Biochemist: The target is a DUF6873 domain-containing protein from Anaerococcus: MLIISNKSKKEFRDFLDDKKFEYIETIDNPNLDIRIADHPDLSIFILDEENVVIDKAVVDYYKEKISGVNFINGENVEAKYPRDSIYNIYMGSDYFIHNDQTEKNILQFMNKNIYKHYFTRQGYSRCSVVPMGDKILTSDYGIYKTLKDKIEVVLLSEENIPLDGFDNGFLGGTCGFFENTLIFNGNIEKLNSYETIKMEAKKSGIKLLYPNNCDLFDTGSLIFVK

The starting nanobody, numbered sequentially along its chain, is: QVQLVESGGGSVQAGGSLRLSCVASGDTSIIRTVGWFRQAPGKEREGVAALNVKSGETYYADSVKGRFTVSLDNAKNTVYLQMNSLKPEDTALYYCAAKRRVPGSNSYDYVWRYWGQGTQVTVSA

In silico complex, binder last:
Amino acid sequence: MLIISNKSKKEFRDFLDDKKFEYIETIDNPNLDIRIADHPDLSIFILDEENVVIDKAVVDYYKEKISGVNFINGENVEAKYPRDSIYNIYMGSDYFIHNDQTEKNILQFMNKNIYKHYFTRQGYSRCSVVPMGDKILTSDYGIYKTLKDKIEVVLLSEENIPLDGFDNGFLGGTCGFFENTLIFNGNIEKLNSYETIKMEAKKSGIKLLYPNNCDLFDTGSLIFVK
Amino acid sequence: QVQLVESGGGSVQAGGSLRLSCVASGDTSIIRTVGWFRQAPGKEREGVAALNVKSGETYYADSVKGRFTVSLDNAKNTVYLQMNSLKPEDTALYYCAAKRRVPGSNSYDYVWRYWGQGTQVTVSA
Repeated sequence: MLIISNKSKKEFRDFLDDKKFEYIETIDNPNLDIRIADHPDLSIFILDEENVVIDKAVVDYYKEKISGVNFINGENVEAKYPRDSIYNIYMGSDYFIHNDQTEKNILQFMNKNIYKHYFTRQGYSRCSVVPMGDKILTSDYGIYKTLKDKIEVVLLSEENIPLDGFDNGFLGGTCGFFENTLIFNGNIEKLNSYETIKMEAKKSGIKLLYPNNCDLFDTGSLIFVK
Repeated sequence: QVQLVESGGGSVQAGGSLRLSCVASGDTSIIRTVGWFRQAPGKEREGVAALNVKSGETYYADSVKGRFTVSLDNAKNTVYLQMNSLKPEDTALYYCAAKRRVPGSNSYDYVWRYWGQGTQVTVSA
């Protein structure tokens, strides 16, 4: 099941329906800036197959929509950066990328399960990363420089990603990764980094999936639950 | 399948040292990370140390940093936990665990899939 922004375009919803994906739409988090209150990666973090941390302001909505998981009432976000980014964490196989503002329950899970913290100043760490199995792609030079000698990371060109009310959104906010498939919410073929993304996916045996009939839009990532 | 067998547990006085061994057998090529966990009576299991078998990167819980060292002997498929300056609060059942590499999988396919039976460490005052 996918969790997608309530601002997802009709063309992307039709694409998901055609591909037989089950999905639910977000509710706006009242504690976030209205322009990004719909973004799932600012309110929701998947710990494992059975456990989800969700901002307690909105958790009851998701309890009604999703079955077969345990819901942990997470800390409230705050509207001002960096406290709006406490859920926006990239989790790898044995590490996580974030600043020093990680939500308390998530941080406890990471420590108890021996995840190495790779600190970056970028609070929007999840949406700054294009996940690609064991490797990551990013246009954030701070993330790249920090991780280039620790994990496989590929530096991407900067992109112009639409996000209403902002000069630019994040490429990682247009996508999600599940079961060997990297899914984007729009056509990636006009990206400066398209050939790099295509090549890295081919090298890793990762399927690229995206609609051809709409542009990319930063919607706060695509989150897979069960 | 991967099997993990711990050894090297025992009793020691505070300030002493022990070395735990975790021998991996079976299809060890799928192992990504090996970790040491411990569980004291009446407490939750907690992570102590981990080692990524490809990168050599290590992690230590704050409570053991500077006292414990994790290392790998690839030729023997063995991970060691060297425990120095032991304290009574280190008393626990110590487990070896492994994460498997699952190509192209999501984050929850990197769970601690394989566990040993545990080895007891007792530190007396």

How does it sit?

Structural biologist: All structures and outcomes here are predictions, with no measured affinities behind them. The nanobody's framework and CDR2 lie against target residues K112 to K116, and CDR1 meets S93, D94 and D134. CDR3 stretches from that region to the target strands carrying I46, F178 and F224.

Biochemist: The first trial is G35→R, at a CDR1 glycine that just grazes the target's I114. Does it reduce affinity?

Structural biologist: Yes, predicted affinity falls sharply, and no reliable pose emerges. There is probably too little room beside I114 for a long, charged side chain.

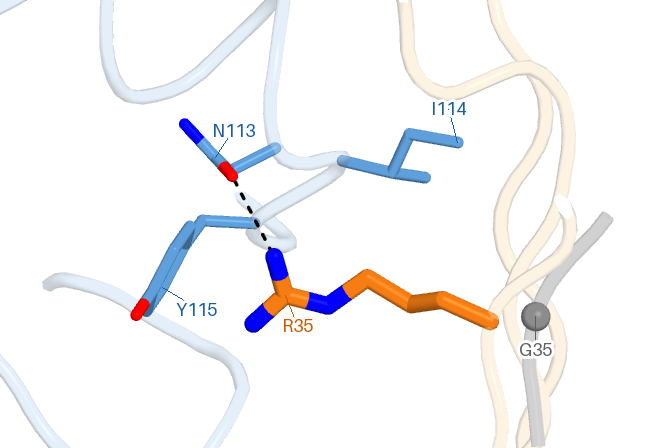
G35→R near target N113, I114 and Y115, with the old side chain in gray, the new one in orange and target residues in blue. In every panel, a dashed line is a polar contact in that particular model; the text follows the consensus of the predictions, so the two can differ.

Biochemist: In CDR3, S105 brushes the target's F177 and N180. Which way does affinity move with S105→T?

Structural biologist: It stays about level in the prediction. Threonine still brushes F177, and the binder's Y110 gains a hydrogen bond to the backbone of target Y115. The extra methyl seems to matter little at such a light contact. We keep serine.

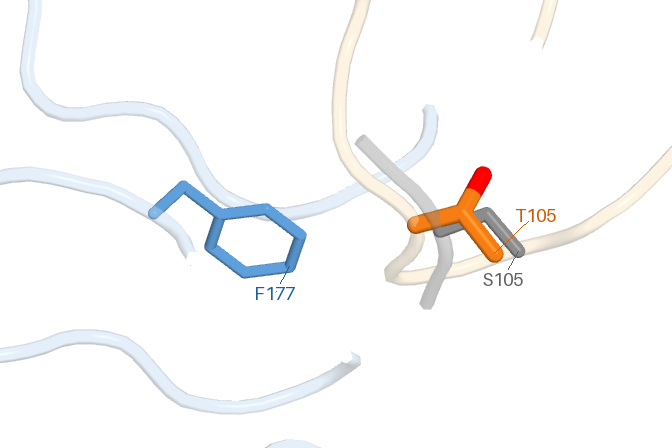
S105→T beside target F177.

Biochemist: Its neighbor N106 rests against target F178. Tighter or looser after N106→K?

Structural biologist: Predicted to be looser. Lysine only skims F178 and E179, although the binder's Y110 now leans on target G92. A compact amide may fit this strand better than a long, flexible chain.

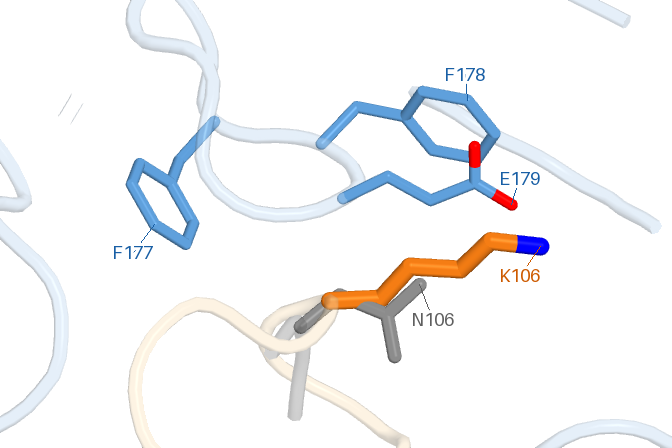
N106→K with target F177, F178 and E179.

Biochemist: R32 in CDR1 hydrogen-bonds to target S93 and forms a salt bridge with D134. Does R32→A reduce affinity?

Structural biologist: No, predicted affinity rises greatly, and this becomes the current lead. Alanine makes no lasting contact, so the contacts at this position don't explain the gain. Perhaps arginine cost more to immobilize and strip of water than its bonds repaid, or it hindered CDR3 from settling.

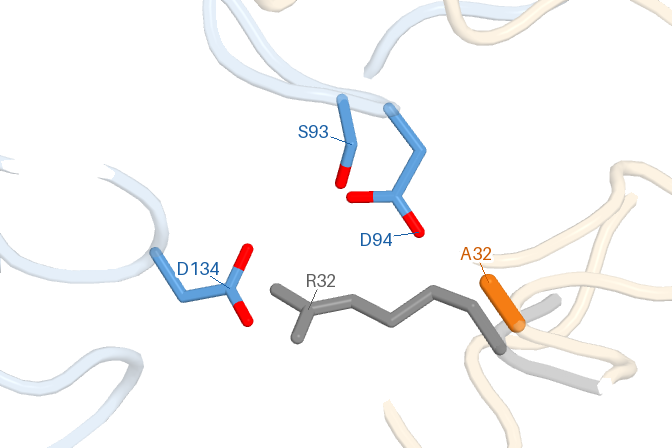
R32→A with target S93, D94 and D134.

Biochemist: G104 in CDR3 makes a backbone-to-backbone hydrogen bond with target N180. Where does G104→R take affinity?

Structural biologist: Steeply downward, as modelled. Arginine lies against E179, and the N180 bond is gone. The binder's S107 also loses contacts it has in the current lead, a hydrogen bond to the backbone of target M91 and packing against G92. In this setting, the change appears to unseat the loop.

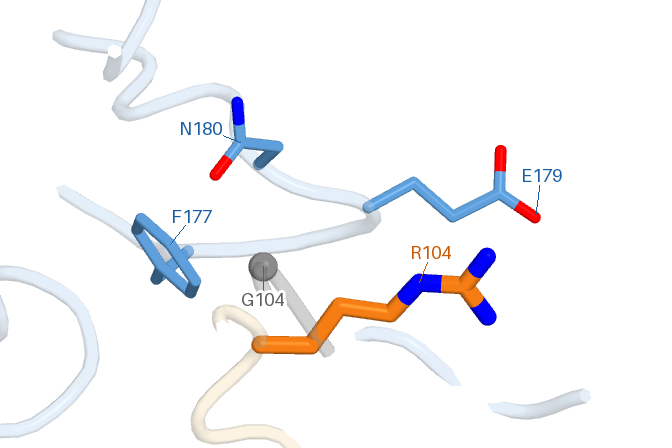
G104→R with target F177, E179 and N180.

Biochemist: In CDR2, N52 hydrogen-bonds to target D94 and packs against it, while T58 hardly reaches K116. Tighter or looser with N52→Y + T58→Q?

Structural biologist: Neither, really, by prediction. Tyrosine covers D94, I114 and K116 and bonds to the I114 backbone, while glutamine finds no stable partner. The pose shifts: the binder's E57 gains a hydrogen bond to target Y118, for example, but G47 loses its backbone bond to target K112. Gains and losses seem to cancel, and neither change is kept.

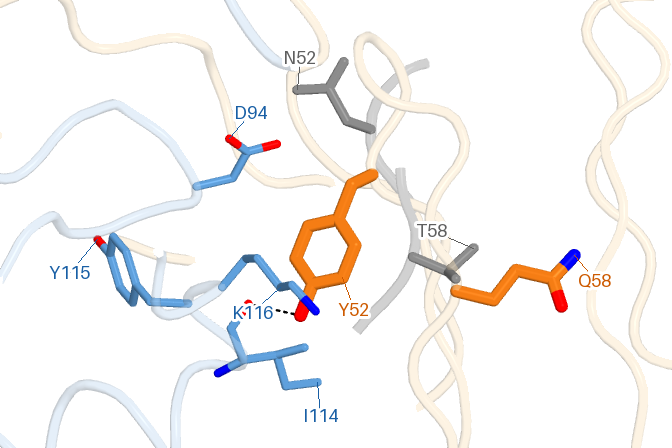
N52→Y + T58→Q with target D94, I114, Y115 and K116.

Biochemist: In the current lead, N106 bonds to the backbone of target F177 as well as resting on F178. Does N106→G reduce affinity?

Structural biologist: Yes, computed affinity drops a long way. Glycine makes only glancing contact with F177 and E179, and the binder's Y108 picks up packing against F178. Losing the amide probably removes an anchor, and glycine may also leave the loop too mobile.

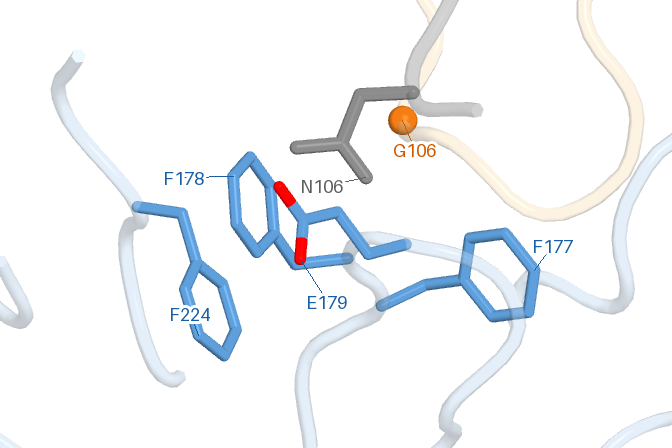
N106→G with target F177, F178, E179 and F224.

Biochemist: A32→R + N106→D restores arginine where alanine has no steady contact, and replaces the asparagine holding F177 and F178. Which way does affinity go?

Structural biologist: Far down in the prediction, with no trustworthy pose. Arginine undoes an earlier gain. Aspartate lacks asparagine's hydrogen-bond donor and brings negative charge near target E179, so both changes may contribute.

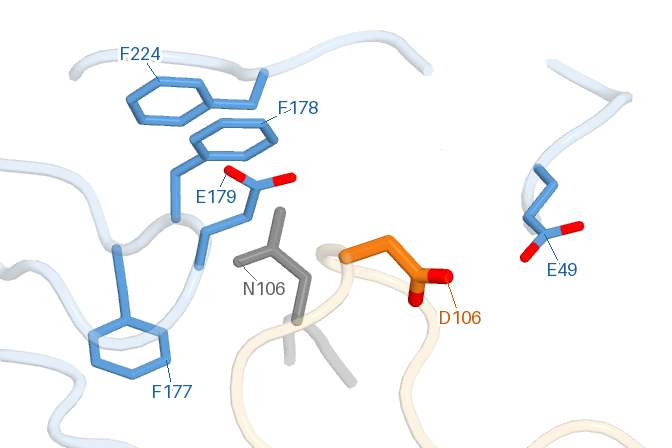
N106→D near target E49, F177, F178, E179 and F224, with the variant laid onto the earlier design's pose.

Biochemist: T33 in CDR1 hydrogen-bonds to target D94. Y108 in CDR3 packs against I46 and D48 and bonds to the backbone of F224. Tighter or looser after T33→S + Y108→N?

Structural biologist: Much looser, the prediction says. Serine scarcely meets D94, asparagine only grazes M91, and S107 loses its hold on M91 and G92. Asparagine seems too short to stand in for the ring, but the two changes can't be weighed separately.

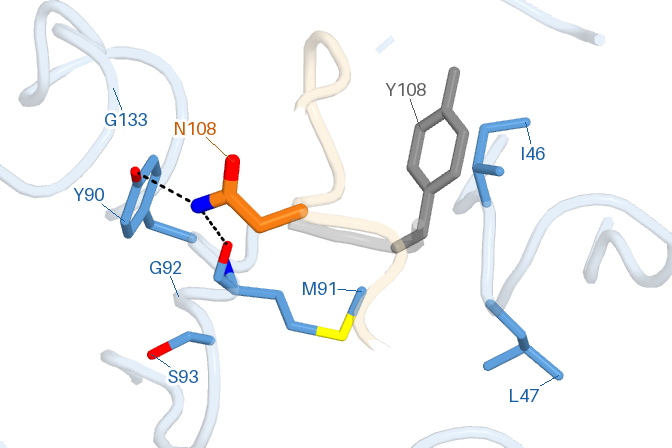
Y108→N with target I46, L47 and the stretch from Y90 to S93.

Biochemist: E57 in CDR2 packs against target K150 and forms a salt bridge with it, and G104 has its backbone bond to N180. Does E57→Y + G104→K reduce affinity?

Structural biologist: Yes, predicted affinity falls heavily. Tyrosine keeps the K150 packing and bonds to the backbone of D149. Lysine loses the N180 bond and merely brushes F177 and E179. That resembles the earlier arginine at 104, though tyrosine could share the blame.

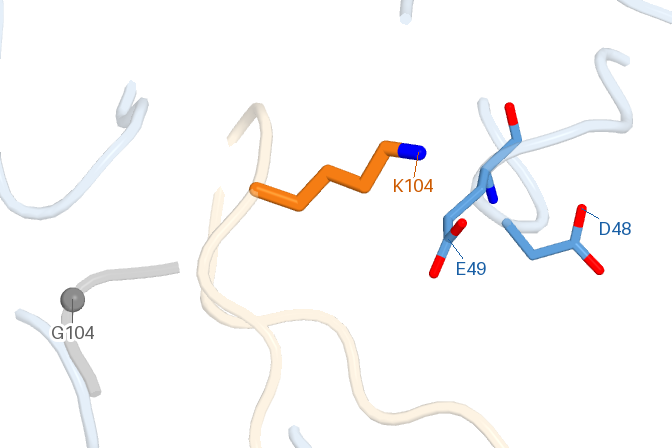
G104→K with target D48 and E49, the old binder laid onto the new pose.

Biochemist: A50 in CDR2 sits against target I114. What happens to affinity with A50→T?

Structural biologist: It is predicted to fall steeply, and no dependable pose is found. The fit against I114 is probably too snug for a branched, partly polar side chain.

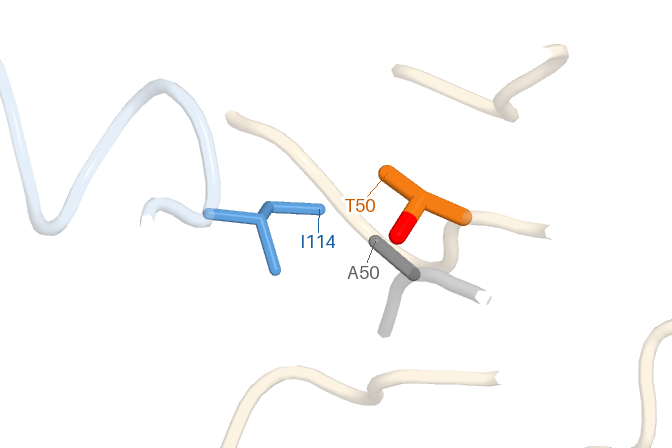
A50→T beside target I114.

Biochemist: G104→R + Y108→Q alters both the glycine bonded to N180 and the tyrosine spanning I46, D48 and F224. Tighter or looser?

Structural biologist: Far looser by prediction, again without a credible pose. This arginine is already costly alone in the current lead, so glutamine's share is unknown. Disturbing both CDR3 footholds may leave the loop poorly supported.

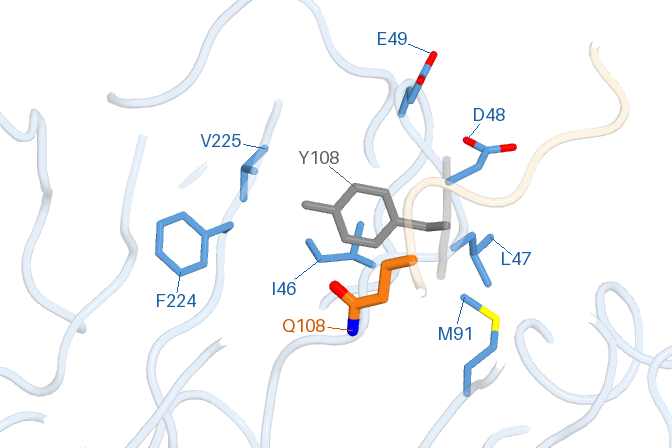
Y108→Q with target I46 to E49, M91, F224 and V225.

Biochemist: T33 bonds to target D94, and Y59 in CDR2 lies against K116. Does T33→R + Y59→E reduce affinity?

Structural biologist: Yes, computed affinity decreases, even though arginine forms a salt bridge with D94 and glutamate forms one with K116. The binder's F37 comes away from I114, and S107 from M91 and G92. The charge pairs apparently fail to repay the fit lost elsewhere.

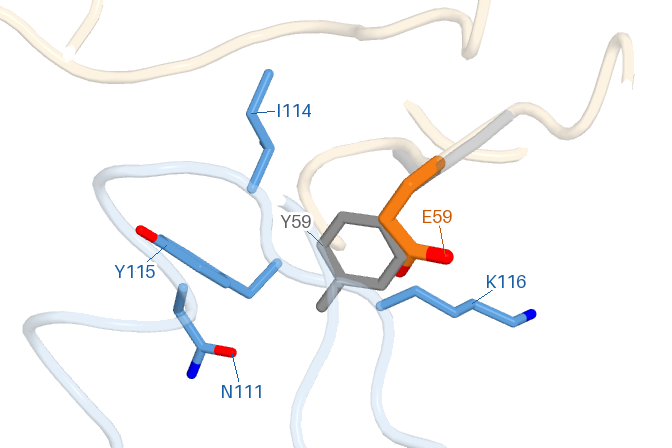
Y59→E with target N111, I114, Y115 and K116.

Biochemist: A50→S + Y108→M changes the alanine against I114 and the tyrosine that meets I46, D48 and F224. Which direction does affinity take?

Structural biologist: Sharply downward in the model. Serine still touches I114 and methionine still touches I46, but the D48 packing and F224 bond vanish. Hydrophobic bulk may not replace tyrosine's ring and hydroxyl, and serine's polarity may suit I114 poorly. This trial can't separate those effects.

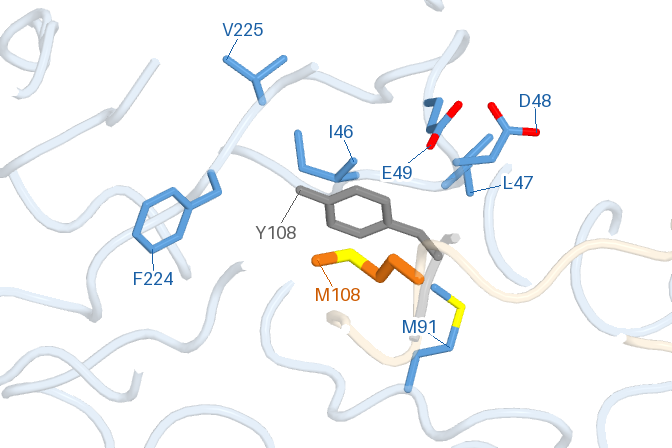
Y108→M with target I46 to E49, M91, F224 and V225.

Biochemist: E57→I replaces the glutamate that packs and pairs with target K150. Tighter or looser?

Structural biologist: Predicted to be tighter, and it joins A32 in the current lead. The salt bridge goes, but isoleucine still packs against K150. Lysine has a long hydrocarbon stem, and covering it may be worth more here than a charge pair competing with water.

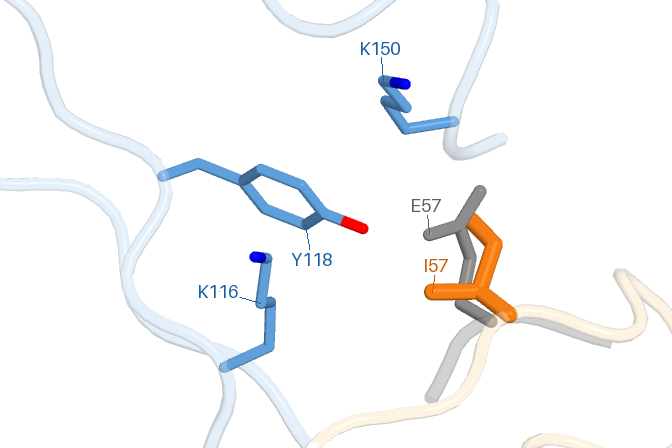
E57→I with target K116, Y118 and K150.

Biochemist: Y59 now hydrogen-bonds to target D94 and packs against D94, I114 and K116, while G104 still bonds to N180. Does Y59→M + G104→R reduce affinity?

Structural biologist: No, predicted affinity increases, and both changes enter the current lead. Methionine keeps the packing without the hydrogen bond. Arginine this time preserves the N180 backbone bond and rests against N180 and G205, while the binder's P103 gains a backbone bond to target D134. Perhaps I57 or M59 lets the loop seat differently, but neither new change can be credited alone.

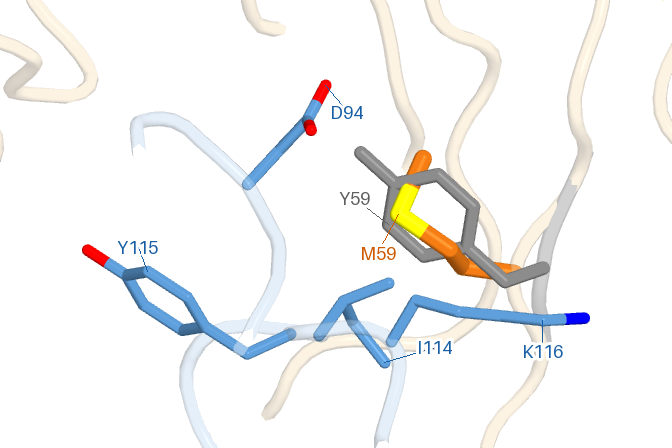
Y59→M with target D94, I114, Y115 and K116.

Biochemist: Which design is best overall?

Structural biologist: The one carrying R32→A + E57→I + Y59→M + G104→R. It has a confidently modelled interface and is predicted to bind far better than the start: QVQLVESGGGSVQAGGSLRLSCVASGDTSIIATVGWFRQAPGKEREGVAALNVKSGITMYADSVKGRFTVSLDNAKNTVYLQMNSLKPEDTALYYCAAKRRVPRSNSYDYVWRYWGQGTQVTVSA

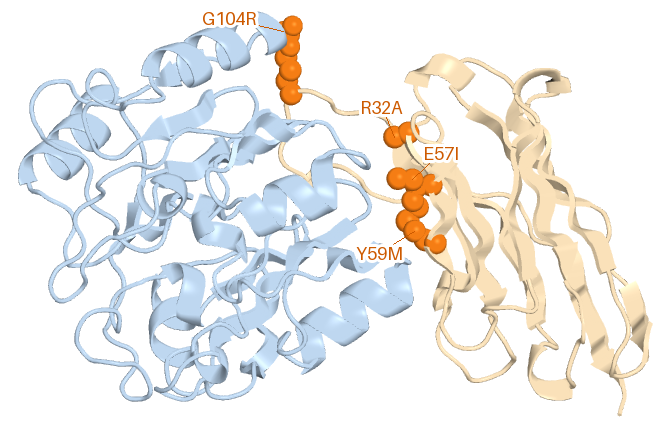
The whole final complex, with the target in pale blue, the binder in pale orange and side chains that differ from the start as orange spheres.

Biochemist: So what does this target want from a binder?

Structural biologist: The predictions favor small residues facing target I114, namely the binder's G35 and A50, with nonpolar I57 and M59 covering the nearby surface of I114, K116 and K150. The binder's T33 and N52 supply hydrogen bonds to target D94, and the framework's E44 and G47 hold K112, though none of those four is tested alone.

In CDR3, they favor asparagine at 106 for the target backbone around F177, and keeping S107 seated on M91 and G92. Tyrosine at 108 seems to suit I46, D48 and F224, although its replacements all come paired with other changes. At 104, keeping the backbone bond to N180 appears to matter more than side-chain identity, so arginine's value depends on its setting.

They argue against arginine at 32, extra bulk beside I114, and changes that dislodge CDR3. They also caution against adding charges just to make salt bridges: both single changes that improve predicted binding remove one.